A lysine on a helix, met by three residues of one antibody loop, is the most distinctive residue of this site on a bacterial stress-response A/B barrel domain-containing protein. The binder is an antibody Fv. All structures and binding outcomes described here come from computational prediction, not from measurement.

Target: MLETGPVGKVRNACKRCKIGLEMLVHIVCWKYTPETTPAQREEHIARLRVLPNIIPNIVSFEVGADVLHLERSFDTGLVVKYPDRADLDLYTDHPEHQKVAALGKEIADKVVSVDFFV

Starting design: VH: EVQLVQSGAEVKKPGESLKISCKGSGYPFNFASIGWVRQMPGKGLEWMGDIKLKESETTYSEKFKVQVTISADKSISTAYLQWSSLKASDTAMYYCARLRSFYDSDDRYVLEYWGQGTLVTVSS VL: DIVMTQTPLSLSVTPGQPASISCRSSQSLVDDYGKNYLHWYLQKPGQSPQLLIYKASILESGVPDRFSGSGSGTDFTLKISRVEAEDVGVYYCSQSLQSPLTFGQGTKVEIK

Co-folded model of the target and the binder:
């Protein structure tokens, strides 16, 4: 309990909650179309990997190709951590992210995501 | 580098047919969308329609729906705008543009990259 | 169709001075999530249009920060804090909330 310590971000306007620093985890998975080539998959991953070099306030950024190839597996996964919701929103709206996100939607059959605090 | 290269200027007479082209490179053409925009001499921009290459779906502005045909040939990364019978009022600059969808919307977009334009002159 | 109305249609600006362009839509451009689908394009003399601003206020990559966009709903503004010679051309607002996409009439910006 942090009675006199730093005040972290809170969900909704609950400032009286005694919470530490919360981080926001952003997870995205892509399932590419059968027509998407290995070169197109590699280009998509490469462009995703550039984003943390140009978009500020990213705590961690991991992206890679699936290695298990199970029936339930997607093809590419991304895990990003941000300090708060405002930094996620800046990432989301950033023009370079929008360009890479559009590419991902174009070459994928399905894209799924989840965003949660830890 | 993303490029949209359009076919050259055309001088035509009323009643003739015409097919102009827009060739895309530097991106996955067959998954993207291409829109067409008309600019009449000294006038503003008018959206004519687009083709979603991934879905092979075409959307037309009602104004242009019966006047032009939008198509594509995926094997050569090329979109087309076509008239069966030109009119003098078709004299204009025609642009193709690659559409970029938004992260938070599947059906909305901006015209992200534009071709250099094709001037079509129709005179008697 | 959503009608887009720009004012003024023509602007003559002394270099280094601010410029402001208004765009009004015939119906709200806000989606169910509070996002505005209003965009700005610049067509420089003899060139194709280029995207400047999307979703009312977000600058496209490579656009100088002297450009800004604001507004919501039906009323939007493009501002240039200090006009430079390279900013001359015709500015168009556009909506992509619903088909068909529509553009304003354009605002011609000149240096005097």
């Amino acid at each position: 309990m942090l009675e006199t310590g730093p005040v972290g971000k809170v969900r909704n306007a609950c400032k009286r909650c005694k919470i530490g620093l919360e981080m926001l985890v952003h997870i995205v998975c892509w399932k590419y179309t059968p027509e998407t080539t290995p070169a197109q998959r590699e280009e998509h991953i490469a462009r995703l990997r550039v984003l943390p070099n140009i978009i500020p306030n990213i705590v961690s950024f991991e992206v890679g190709a699936d290695v298990l190839h199970l029936e339930r597996s997607f093809d590419t996964g991304l895990v990003v951590k941000y300090p708060d919701r405002a930094d996620l929103d800046l990432y989301t709206d950033h023009p370079e992210h929008q360009k890479v996100a559009a590419l991902g939607k174009e070459i994928a059959d399905k894209v799924v995501s989840v965003d949660f605090f830890v | 580098e993303v490029q949209l290269v359009q076919s050259g200027a055309e001088v035509k007479k009323p009643g003739e047919s015409l097919k102009i082209s827009c060739k895309g490179s530097g991106y996955p053409f067959n998954f993207a969308s291409i829109g067409w925009v008309r600019q009449m001499p000294g006038k503003g921009l008018e959206w004519m329609g687009d083709i979603k290459l991934k879905e092979s779906e075409t959307t037309y502005s009602e104004k242009f729906k019966v006047q032009v045909t939008i198509s594509a040939d995926k094997s050569i990364s090329t979109a087309y705008l076509q008239w069966s019978s030109l009119k003098a009022s078709d004299t204009a600059m025609y642009y193709c543009a690659r559409l970029r969808s938004f992260y938070d919307s599947d059906d909305r977009y901006v015209l992200e990259y534009w071709g250099q334009g094709t001037l079509v002159t129709v005179s008697s | 169709d959503i009608v887009m109305t720009q004012t003024p249609l023509s602007l003559s600006v002394t270099p280094g001075q601010p410029a402001s362009i208004s765009c009004r839509s015939s119906q709200s451009l806000v989606d169910d999530y509070g996002k505005n689908y209003l965009h700005w394009y610049l067509q420089k003399p003899g060139q194709s249009p280029q995207l400047l601003i999307y979703k009312a206020s977000i600058l496209e990559s490579g656009v100088p920060d002297r450009f800004s966009g604001s507004g919501s709903g039906t009323d939007f503004t493009l501002k240039i804090s200090r006009v430079e010679a390279e900013d001359v051309g015709v500015y168009y607002c556009s909506q992509s909330l619903q088909s068909p996409l529509t553009f304003g009439q354009g605002t011609k910006v000149e240096i005097k």

Numbering is sequential along each chain, and binder residues are marked heavy or light. The target lysine, Lys105, forms a salt bridge with heavy Asp106 and hydrogen bonds with the backbone of heavy Phe102 and Ser105, all in CDR-H3. Heavy Pro28 and Phe31 rest against target Ile107, while the light chain meets the target between Asp93 and Lys99.

## Candidate 1: heavy Ser101 to Asp

Heavy Ser101, in CDR-H3, grazes target Gln98, Ala102 and Lys105. Carrying Asp here, the binder is predicted to bind less well than the starting design. The aspartate only brushes target Ala102 and Lys105 and forms no salt bridge, so its charge may lose water without compensation.

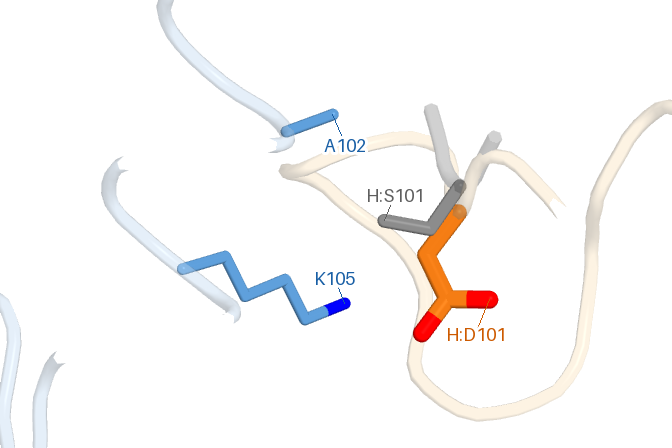
Heavy Ser101 (gray) to Asp (orange), with target Ala102 and Lys105 (blue). Only one of the repeated predictions is pictured each time, with dashes for its possible hydrogen bonds; some don't hold up in repeat predictions, and the text doesn't count them.

## Candidate 2: light Glu60 to Met

Light Glu60, in CDR-L2, forms a salt bridge with target Lys99. Predicted affinity for the Met variant drops sharply. No reliable bound structure emerges, but removing a negative charge beside the lysine is a plausible cause.

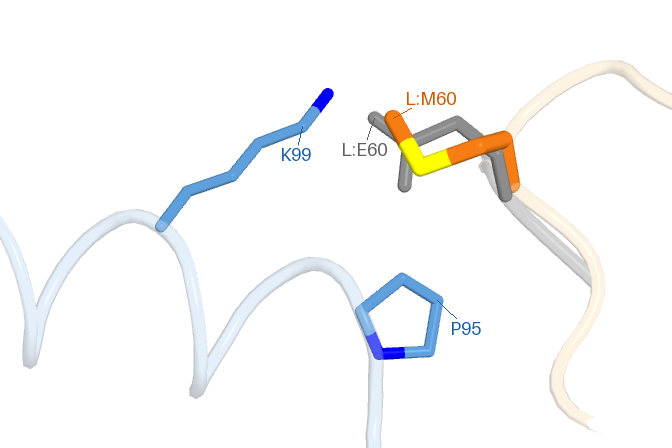
Light Glu60 to Met, overlaid on the earlier pose, with target Pro95 and Lys99.

## Candidate 3: light Ser96 to Asn

Light Ser96, in CDR-L3, has no consistent contact with the target. Mutation to Asn is predicted to make a tighter binder, and it is carried forward. The asparagine makes no lasting contact either, so the contacts do not explain the gain.

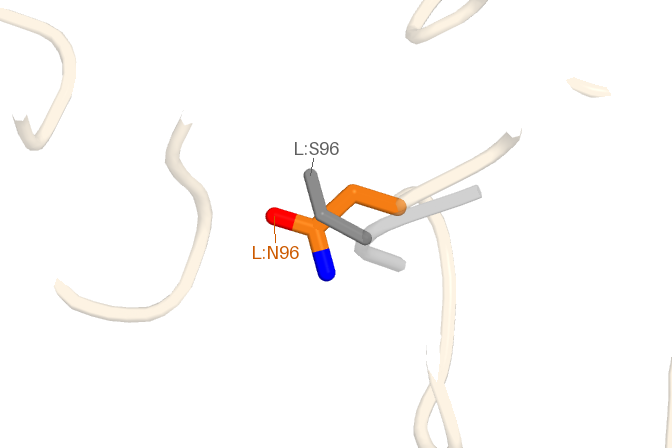
Light Ser96 to Asn, with no target residue near enough to show.

## Candidate 4: heavy Phe31 to Lys

Heavy Phe31, in CDR-H1, lies against target Thr33, Glu35, Glu106 and Ile107. With Lys in its place, the modelled grip is much looser than that of the best design so far. The lysine touches only target Glu106, and heavy Lys54 loses both its packing against that residue and its hydrogen bond to that residue's backbone. Despite the glutamates, this patch seems to suit a broad nonpolar ring better than a positive charge.

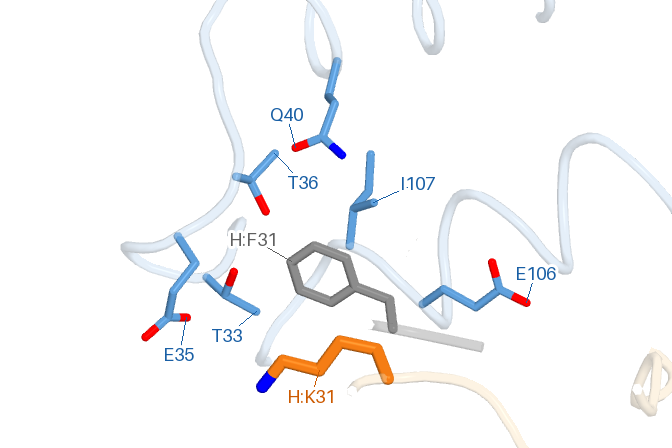
Heavy Phe31 to Lys, with target Thr33, Glu35, Glu106 and Ile107 among its neighbours.

## Candidate 5: light Ser61 to Arg

Light Ser61, in CDR-L2, hydrogen bonds to target Glu96. The computed verdict on Arg is strongly detrimental. The complex is too uncertain to assign contacts. Arginine could in principle pair with the glutamate, but it may be too long for the space.

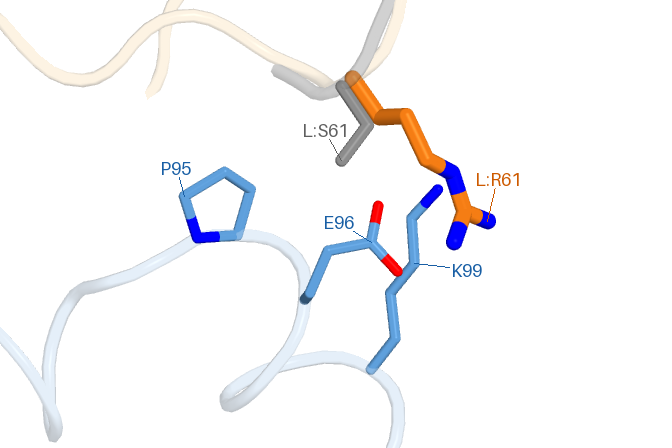
Light Ser61 to Arg, overlaid on the earlier pose, with target Pro95, Glu96 and Lys99.

## Candidate 6: heavy Asp104 to Ser

Heavy Asp104, in CDR-H3, sits near the like charge of target Asp93. With Ser here, predicted binding is severely impaired, and no dependable pose is found. Relief of repulsion would suggest the opposite result, so the aspartate may have another role, perhaps in shaping the loop.

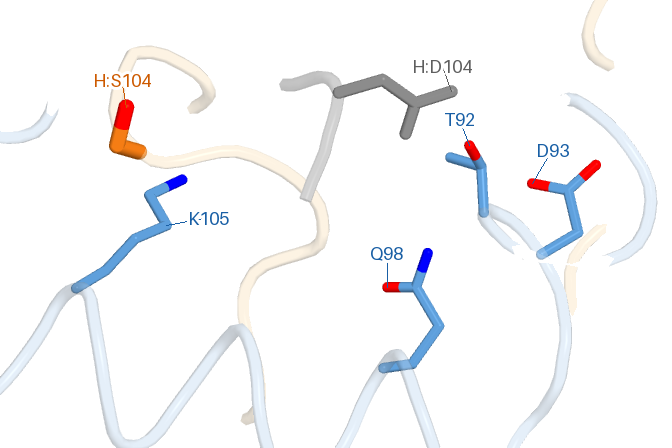
Heavy Asp104 to Ser, overlaid on the earlier pose, with target Thr92, Asp93, Gln98 and Lys105.

## Candidate 7: heavy Phe102 to Tyr

Heavy Phe102 hydrogen bonds to target Lys105 through its backbone. Predicted affinity for the Tyr variant falls steeply, and its placement on the target is uncertain. A backbone bond does not explain such sensitivity to one added hydroxyl; possibly the ring's surroundings cannot accommodate it.

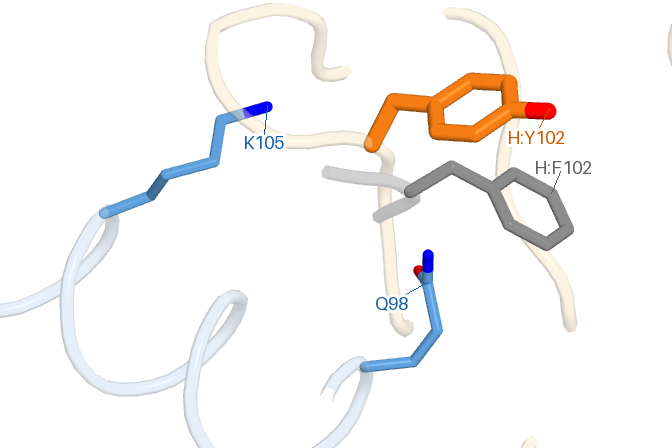
Heavy Phe102 to Tyr, overlaid on the earlier pose, with target Gln98 and Lys105.

## Candidate 8: light Glu60 to Asp

This mutation shortens the side chain that pairs with target Lys99 by one carbon. The binder is expected to be about as tight as the best design so far, and Glu stays. The aspartate only skims target Pro95 and Lys99. Set beside the Met result, this suggests that a nearby negative charge matters more than the salt bridge itself.

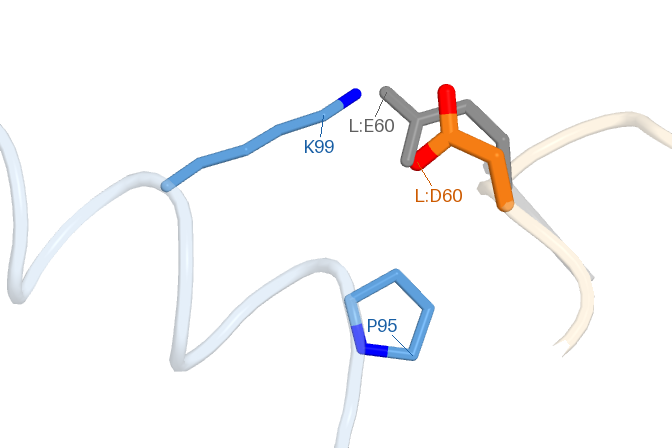
Light Glu60 to Asp, with target Pro95 and Lys99.

## Candidate 9: heavy Phe102 to Leu

Heavy Phe102, whose backbone meets target Lys105, is exchanged for a branched, nonaromatic side chain. The modelled grip is thereby greatly loosened. There is no trustworthy pose to inspect, but hydrophobicity alone appears insufficient here.

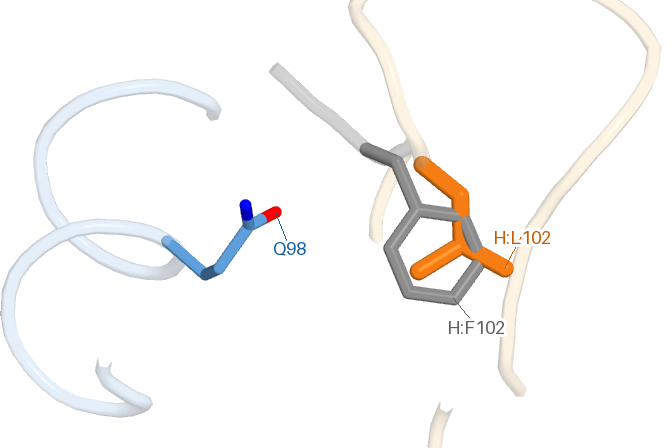
Heavy Phe102 to Leu, overlaid on the earlier pose, with target Gln98.

## Candidate 10: heavy Ser101 to Pro

Heavy Ser101 still makes only glancing contact with target Gln98, Ala102 and Lys105. Pro is computed to be beneficial and joins light Asn96 in the best design so far. Its ring packs against target Ala102 and Lys105. Nonpolar carbons probably suit this helix surface better than serine's hydroxyl or aspartate's charge, and proline's restricted backbone may also steady the loop.

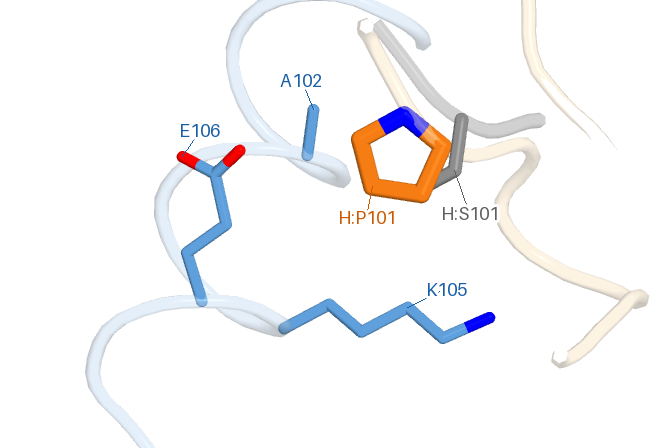
Heavy Ser101 to Pro, with target Ala102, Lys105 and Glu106.

## Candidate 11: light Tyr54 to Ser

Light Tyr54, a framework residue, hydrogen bonds to the backbone of target Asp93 and leans on Pro95 and Gln98. Carrying Ser, the binder is impaired in predicted binding. The serine has no stable target contact, presumably because its hydroxyl lacks the reach that the ring provides. Heavy Arg100 is also no longer close to the like charge of target Lys99, but any relief appears too small to compensate.

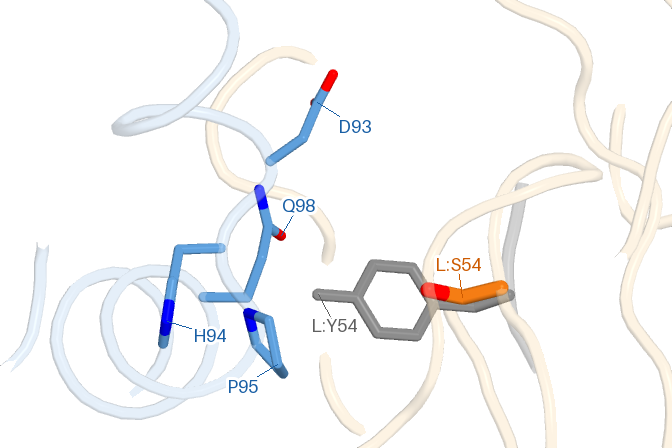
Light Tyr54 to Ser, with target Asp93, His94, Pro95 and Gln98.

## Candidate 12: light Ser61 to Phe

An aromatic ring replaces the hydroxyl that bonds to target Glu96. Predicted affinity goes down by a wide margin. The ring packs against the glutamate but cannot hydrogen bond to it, and a new salt bridge between heavy Glu112 and target Lys99 does not offset the loss. As with Arg, bulk may contribute.

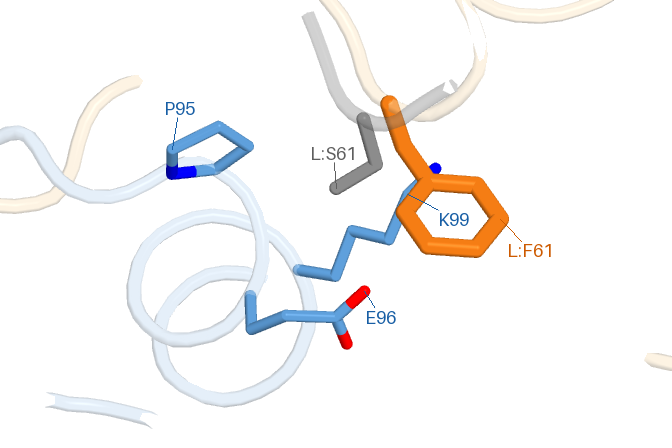
Light Ser61 to Phe, with target Pro95, Glu96 and Lys99.

## Candidate 13: heavy Phe102 to Val

Val puts a small, beta-branched side chain where the backbone of heavy Phe102 engages target Lys105. The prediction is a far looser binder, with no well-defined pose. Together with Tyr and Leu, this suggests that phenylalanine's particular shape supports the loop, although the target contacts do not show how.

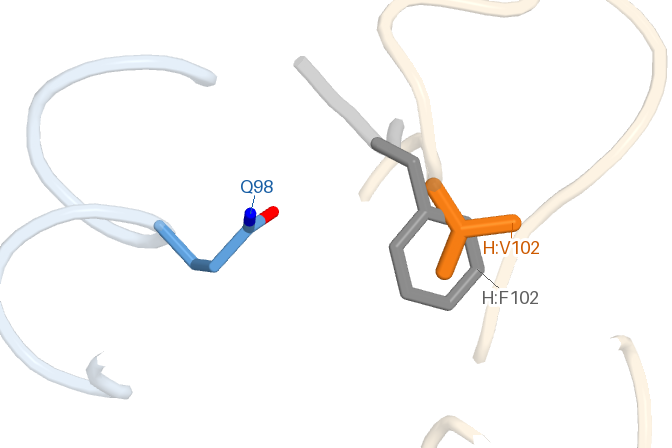
Heavy Phe102 to Val, overlaid on the earlier pose, with target Gln98.

## Candidate 14: light Ser61 to Tyr

Light Ser61, the partner of target Glu96, is changed to a much larger residue that retains a hydroxyl. The computed grip weakens greatly. Tyrosine merely grazes target Pro95, Glu96 and Lys99, without the hydrogen bond. Arg, Phe and Tyr differ in chemistry but are all large, which points to size as the likely problem.

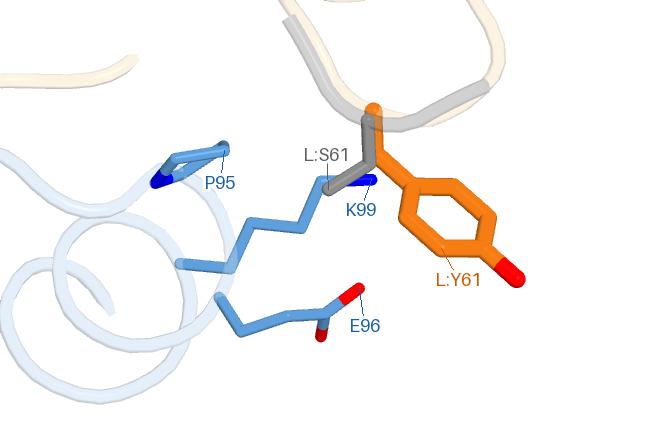
Light Ser61 to Tyr, with target Pro95, Glu96 and Lys99.

## Candidate 15: heavy Ala32 to Gly

Heavy Ala32, in CDR-H1, makes marginal contact with target Glu106. The predicted effect of Gly is beneficial, and the mutation is kept. The contact remains marginal, and heavy Lys54 stops packing against target Glu106, so the contacts offer no clear reason. Glycine's backbone freedom may let the loop settle more easily.

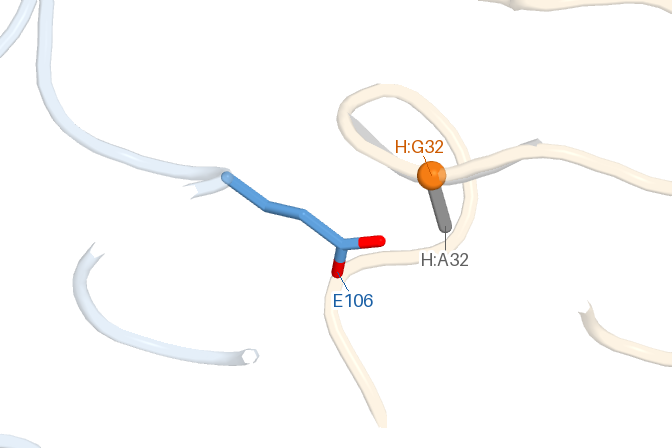
Heavy Ala32 to Gly, with target Glu106.

## Candidate 16: heavy Tyr103 to Pro

Heavy Tyr103, in CDR-H3, rests on target Thr92, His97 and Ala101, and its backbone hydrogen bonds to target Gln98. Carrying Pro, the binder is predicted to improve on the best design so far, and this mutation is also kept. Proline packs against target Gln98 and Ala101, giving up the hydrogen bond and tyrosine's longer reach. A stiffer loop, with less freedom to lose on binding, may outweigh those losses.

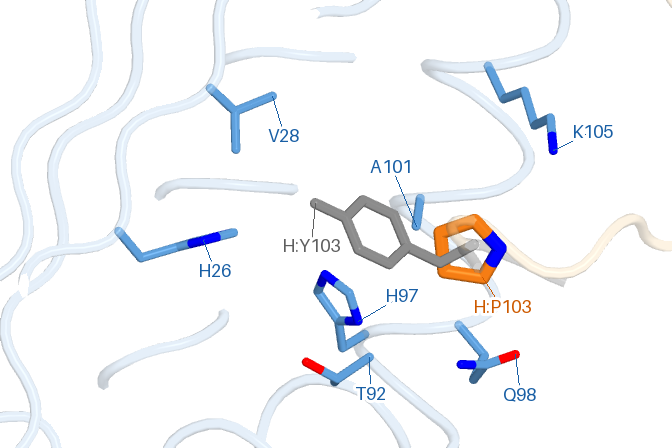
Heavy Tyr103 to Pro, with target Thr92, His97, Gln98 and Ala101 among its neighbours.

The best design overall combines light Ser96 to Asn with heavy Ala32 to Gly, Ser101 to Pro and Tyr103 to Pro. It is predicted to bind far better than the starting design, and its interface is modelled with confidence.

Final design: VH: EVQLVQSGAEVKKPGESLKISCKGSGYPFNFGSIGWVRQMPGKGLEWMGDIKLKESETTYSEKFKVQVTISADKSISTAYLQWSSLKASDTAMYYCARLRPFPDSDDRYVLEYWGQGTLVTVSS VL: DIVMTQTPLSLSVTPGQPASISCRSSQSLVDDYGKNYLHWYLQKPGQSPQLLIYKASILESGVPDRFSGSGSGTDFTLKISRVEAEDVGVYYCSQNLQSPLTFGQGTKVEIK

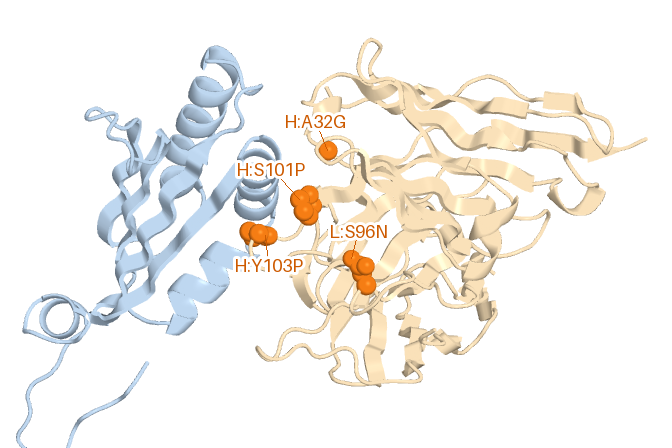
The final complex, with the target pale blue, the binder pale orange and the mutated side chains as orange spheres.

Against the target helix from Gln98 to Glu106, the predictions favor compact, rigid prolines at heavy 101 and 103, flanking Phe at heavy 102, with the loop backbone hydrogen bonding to target Lys105. They favor aromatic rings on either side: heavy Phe31 against target Ile107, and light Tyr54 against target Pro95 and Gln98. Light 61 does best with a small hydrogen-bonding side chain for target Glu96, and light 60 with an acid near target Lys99. Heavy Gly32 and light Asn96 are favored for reasons the contacts leave open. The final model also pairs heavy Arg98 with target Glu106, and light Lys35 and Lys55 with target Asp93, although no candidate tests these salt bridges.

The changes to avoid, by the same predictions, are bulk at light 61, Asp at heavy 101, loss of the acid at light 60 or heavy 104, loss of the ring at heavy 31 or light 54, and even conservative replacement of heavy Phe102.